Variants of a minibinder directed at cobalt-precorrin-5A hydrolase

The target is cobalt-precorrin-5A hydrolase, an enzyme of vitamin B12 biosynthesis, and the binder is a 71-residue miniprotein.

Target sequence, possibly a single domain: MTDVSTAPTLVVGLGCQRGCPVSTLLALLDQALAAHQIARHEIKALASIDLKRDEPALVELAQQLGLELMYFTSEQLAAYESQLSHQSQIAFERTGCYGVAESAALALAEQLAQGPAKLLIPRQKYAQATLALAGAA

Starting binder: RHNRVVKIRGEAEPFRSLEGEVFHIFIYYFKDARGRELASLNIFYPRDRYSLEEAIARSGRRAREVARALA

The site centres on the target strand from Leu69 to Phe72, which pairs with the binder's third strand. Around it the target presents a helix bearing Val59, Glu60, Ala62 and Gln63, the charged loop residues Arg53 and Glu68, and further helical surface at Gln76 and Gln111. All structures and binding changes here are computed, not measured. Each trial mutates the running best, initially the starting binder.

(1) Versus the running best, the Arg62 to Phe variant is predicted to bind far worse. Arg62, on the binder's helix, lies against target Glu68 and forms a salt bridge with it. Phenylalanine cannot pair with that charge, a plausible cause of the loss, although the variant cannot be placed reliably on the target.

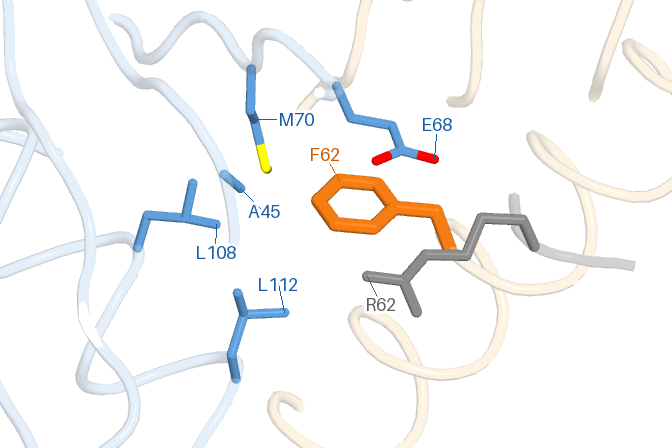
Arg62 to Phe near target Glu68, Met70 and Leu112, with the old side chain gray, the new one orange and target residues blue. Each close-up shows one of several predicted models, with close polar atoms joined by dashes; a bond that most other predictions lack is treated as absent in the text.

(2) With Phe15 to Tyr and Leu41 to Tyr, predicted affinity falls sharply. In the running best, Phe15 on the first strand rests on target Val59 and Gln63, and Leu41 on the third meets target Glu68 and Met70. The variant yields no dependable complex, so contacts cannot show which larger, more polar side chain is responsible.

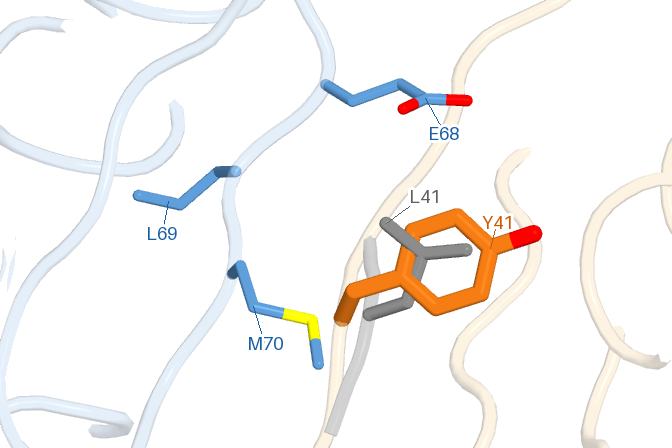
Leu41 to Tyr beside target Glu68, Leu69 and Met70.

(3) Mutating Leu18 to Asn and Phe26 to Leu strongly favors predicted binding. Leu18, in a loop, lies against target Glu60, whereas asparagine only grazes Glu60 and Gln64. Position 26, on the second strand, has no lasting target contact in either form, and binder Leu41 loses touch with target Met70. The contacts do not explain the gain. Both mutations are carried forward.

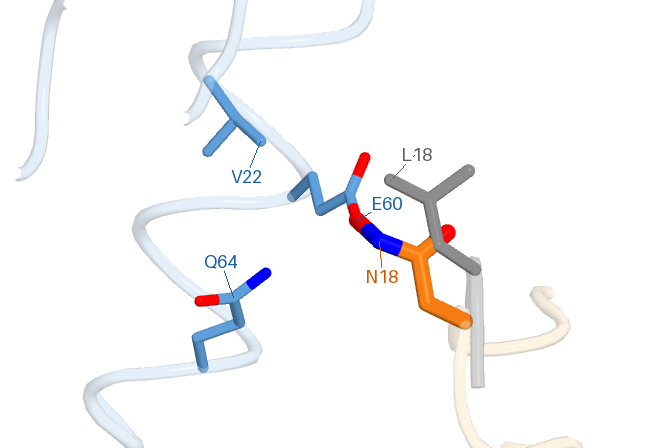
Leu18 to Asn near target Val22, Glu60 and Gln64.

(4) For Ser17 to Asn with Asn18 to Leu, the computed verdict is a gain. Ser17, on the first strand, scarcely reaches target Gln63, while the longer asparagine lies against it and forms a hydrogen bond. The restored Leu18 again contacts target Glu60, and its backbone hydrogen bonds to that residue. Either change could account for the gain, and both are kept.

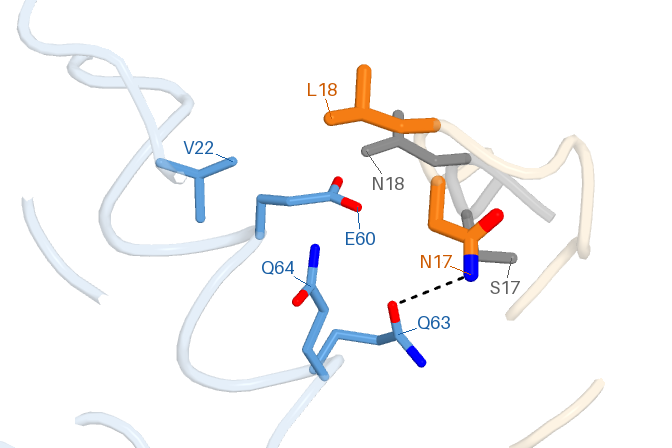
Ser17 to Asn and Asn18 to Leu near target Glu60, Gln63 and Gln64.

(5) Ile25 to Leu amounts to a predicted improvement. Both isomers only brush target Val59 from the second strand, so the contacts offer no explanation. Moving the side chain's branch point may ease packing within the binder. Leu25 joins the running best.

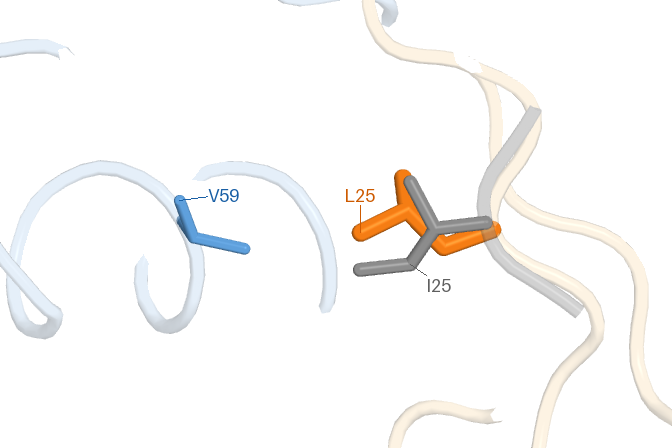
Ile25 to Leu near target Val59.

(6) The binder bearing Tyr29 to Phe is expected to hold the target about as well as the running best. Either ring, projecting from the second strand, lies against target Arg53, which suggests that the hydroxyl adds little. Tyr29 stays.

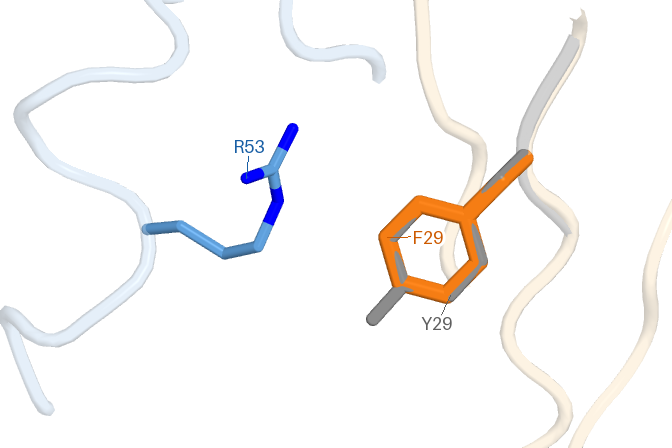
Tyr29 to Phe beside target Arg53.

(7) Versus the running best, the Arg4 to Gln variant is predicted to bind about equally well. The loop arginine only skims target Gln76, and glutamine makes no persistent contact, so little appears to be at stake. The mutation is not kept.

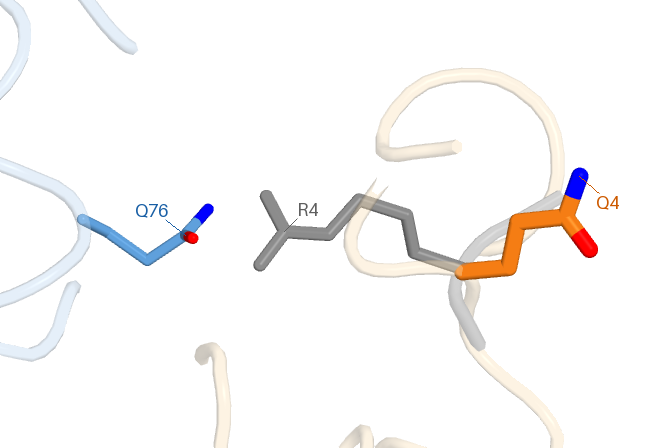
Arg4 to Gln near target Gln76.

(8) With Leu41 to Thr and Phe44 to Ser, both on the third strand, modelled affinity drops steeply. Position 41 trades contact with target Glu68 for a hydrogen bond to the backbone of target Leu69. Phe44 covers target Val59, Ala62 and Gln63, whereas serine hardly reaches Gln63. Among other shifts, binder Leu38 loses its backbone pairing with target Thr73. Lost hydrophobic bulk is a likely cause, though the two mutations are not separated.

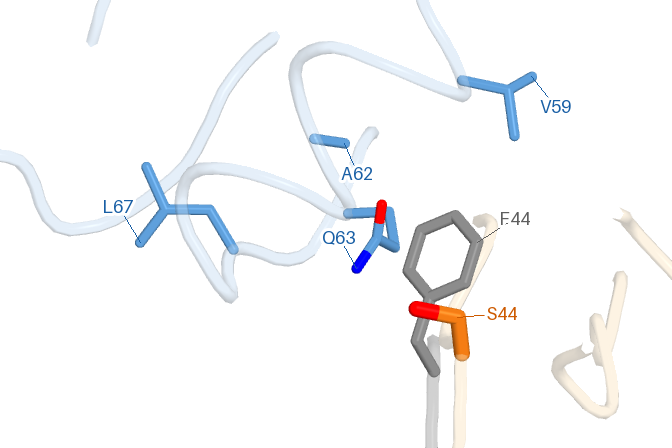
Phe44 to Ser facing target Val59, Ala62, Gln63 and Leu67.

(9) Mutating Asn3 to Asp and Ala69 to Arg has a roughly neutral influence on predicted binding. Loop position 3 goes from no stable contact to grazing target Gln76. On the helix, arginine retains alanine's contact with target Gln111 and backbone hydrogen bond to Gln114, while also lying along Gln114 and hydrogen bonding to the backbone of target Leu112. Neither mutation is adopted.

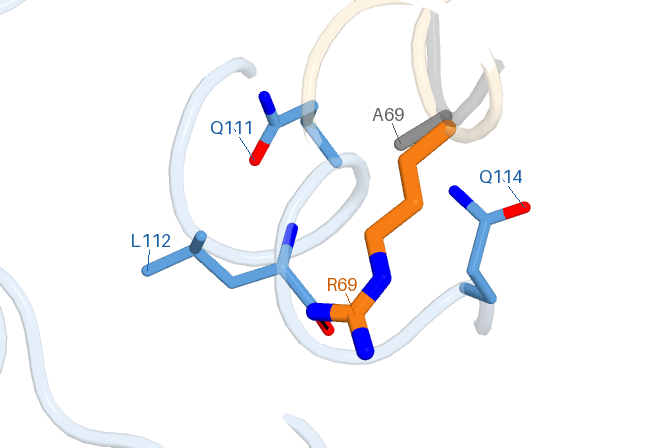
Ala69 to Arg near target Gln111, Leu112 and Gln114.

(10) For Arg47 to Met, the computed verdict is neutral. Neither side chain engages the target steadily from this loop, which probably explains why removing the charge matters little. Arg47 remains.

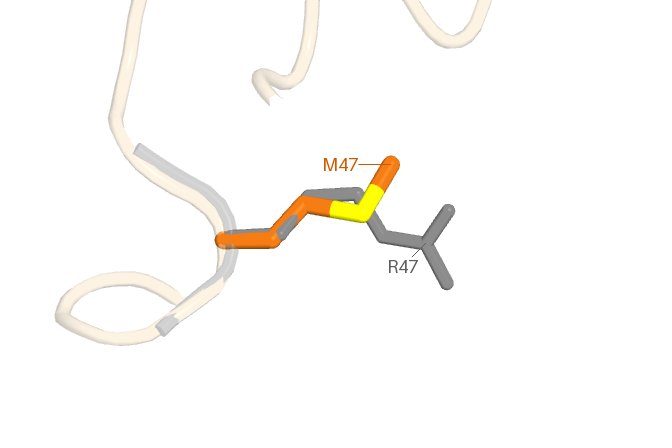
Arg47 to Met, with no target residue close enough to be drawn.

(11) Leu25 to Ile with Leu70 to His amounts to a large predicted setback. Position 25 still only brushes target Val59, but the mutation reverses the favorable change of trial 5. Leu70, on the helix, touches target Met70 and Gln111; histidine hydrogen bonds to Gln111 but gives up the nonpolar Met70 contact. Binder Tyr29 and Arg62 also lose their packing against target Arg53 and Glu68, respectively. Both mutations may contribute.

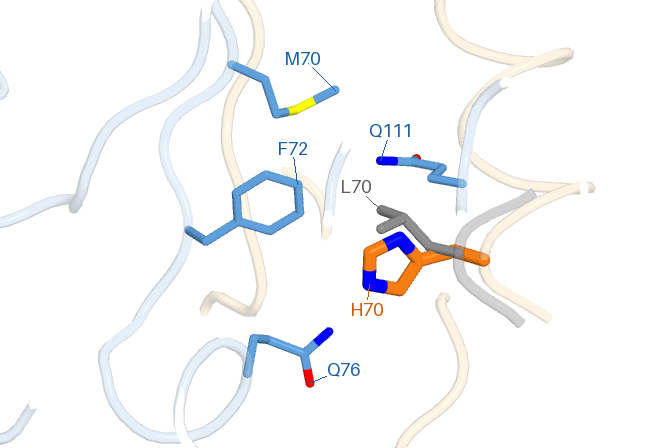
Leu70 to His near target Met70, Phe72, Gln76 and Gln111.

(12) The binder bearing Asn17 to His and Glu37 to Leu is expected to hold the target less well than the running best. Histidine preserves the contact and hydrogen bond with target Gln63. At loop position 37, however, leucine exchanges a salt bridge to target Arg53 for contact with Thr73, and binder Arg36 loses its bridge to target Glu75. The missing charge pairs are a plausible cause, though His17 may share responsibility.

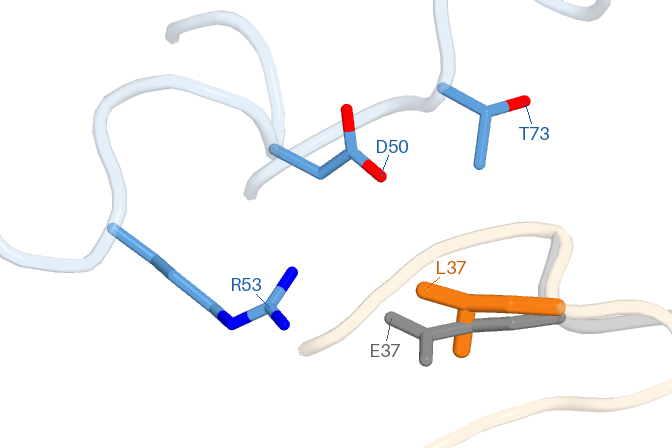
Glu37 to Leu near target Asp50, Arg53 and Thr73.

(13) Versus the running best, the Phe15 to Tyr variant is predicted to bind about equally well. The ring stays on target Val59 and Gln63, and a hydrogen bond replaces its packing against Glu60. This tolerance points to Leu41 to Tyr as the likelier problem in trial 2, although the background has since changed. Phe15 is retained.

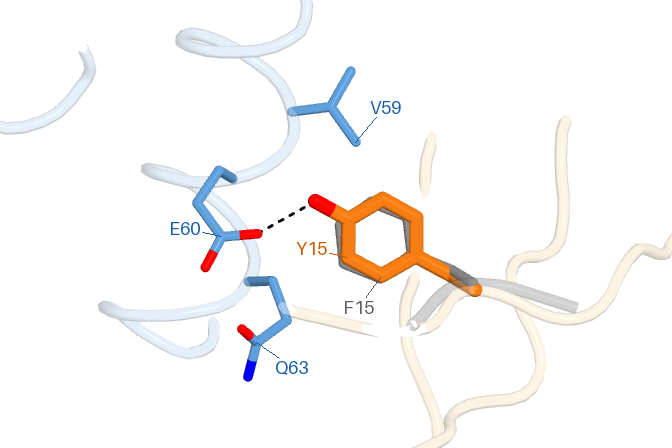
Phe15 to Tyr beside target Val59, Glu60 and Gln63.

(14) With Leu18 to Val and Leu70 to Phe, predicted affinity roughly matches that of the running best. Valine maintains the contact with target Glu60, and phenylalanine those with target Met70 and Gln111. Both positions seem to accept a nonpolar residue of different size, but neither mutation is kept.

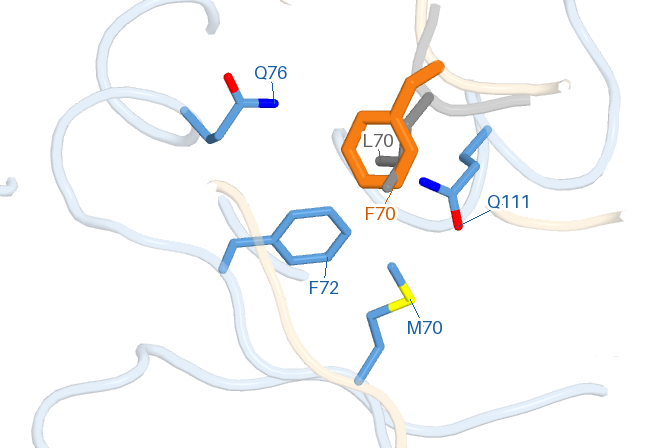
Leu70 to Phe near target Met70, Phe72, Gln76 and Gln111.

(15) Ala69 to Arg alone has little influence on predicted binding. As in trial 9, arginine adds contact with target Gln114 and a hydrogen bond to the backbone of target Leu112. The cost of ordering and desolvating a long, charged side chain may offset these additions. Ala69 stays.

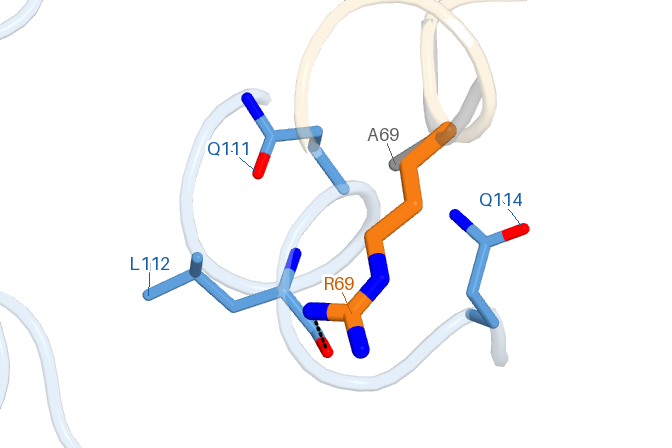
Ala69 to Arg beside target Gln111, Leu112 and Gln114.

(16) For Phe30 to Lys with Arg62 to Glu, the computed verdict is a large loss. Phe30, on the second strand, rests on target Met70, whereas lysine finds no steady partner, and binder Val66 also leaves that methionine. Glu62 replaces the salt bridge to target Glu68 with a nearby like charge. Repulsion and lost hydrophobic contact may both contribute.

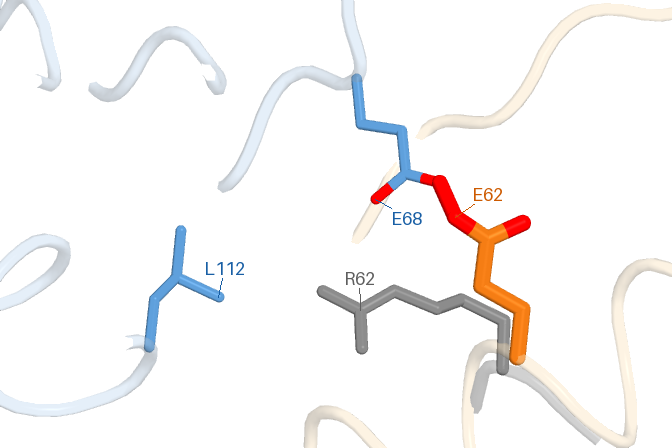
Arg62 to Glu near target Glu68 and Leu112.

(17) Glu37 to Trp amounts to a predicted setback. Tryptophan forfeits the salt bridge to target Arg53 and only grazes Thr73, while binder Tyr29 and Ser40 also lose their contacts with Arg53. Together with trial 12, this suggests that the glutamate holds the target arginine where other binder residues can engage it.

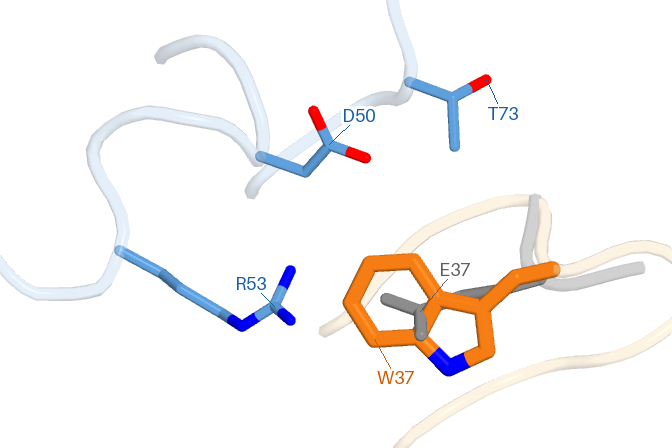
Glu37 to Trp near target Asp50, Arg53 and Thr73.

The overall best is the design from trial 5, which differs from the start by Ser17 to Asn, Ile25 to Leu and Phe26 to Leu. It is predicted to bind far better than the start, and its interface is modelled with confidence.

Final binder: RHNRVVKIRGEAEPFRNLEGEVFHLLIYYFKDARGRELASLNIFYPRDRYSLEEAIARSGRRAREVARALA

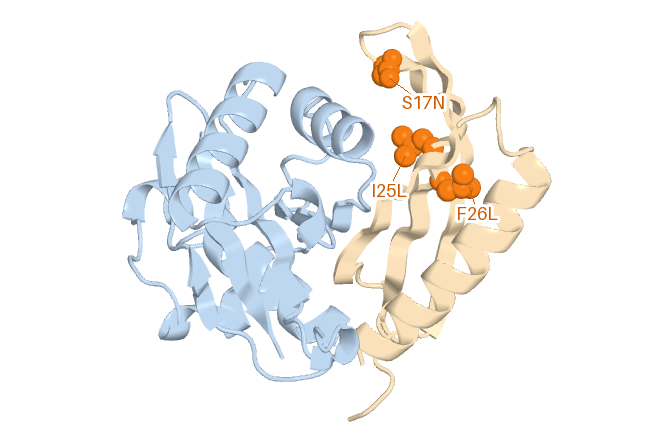
The final complex, with the target pale blue, the binder pale orange and side chains that differ from the start as orange spheres.

Against this target, the predictions favor a binder strand whose backbone at positions 38, 40 and 42 pairs with target Thr73, Tyr71 and Leu69, flanked by nonpolar side chains. Binder positions 15, 23 and 44 present aromatic rings to the target helix around Val59 and Gln63, with a hydrogen-bonding residue at 17 and an aliphatic one at 18. Binder Phe30, Val66 and leucine or phenylalanine at 70 cover target Met70. Two charge pairs are preferred: binder Arg62 with target Glu68, and binder Glu37 with target Arg53, which also meets an aromatic ring at binder position 29. Leucine is favored at 25, and possibly at 26, for reasons the contacts leave open.

The predictions disfavor breaking either charge pair. On the evidence of paired mutations only, they also disfavor polar replacements at binder positions 30, 44 and 70, and tyrosine or threonine in place of Leu41. Extra hydrogen bonds from positions 15 and 69, and the peripheral loop changes at 3, 4 and 47, bring no clear predicted benefit.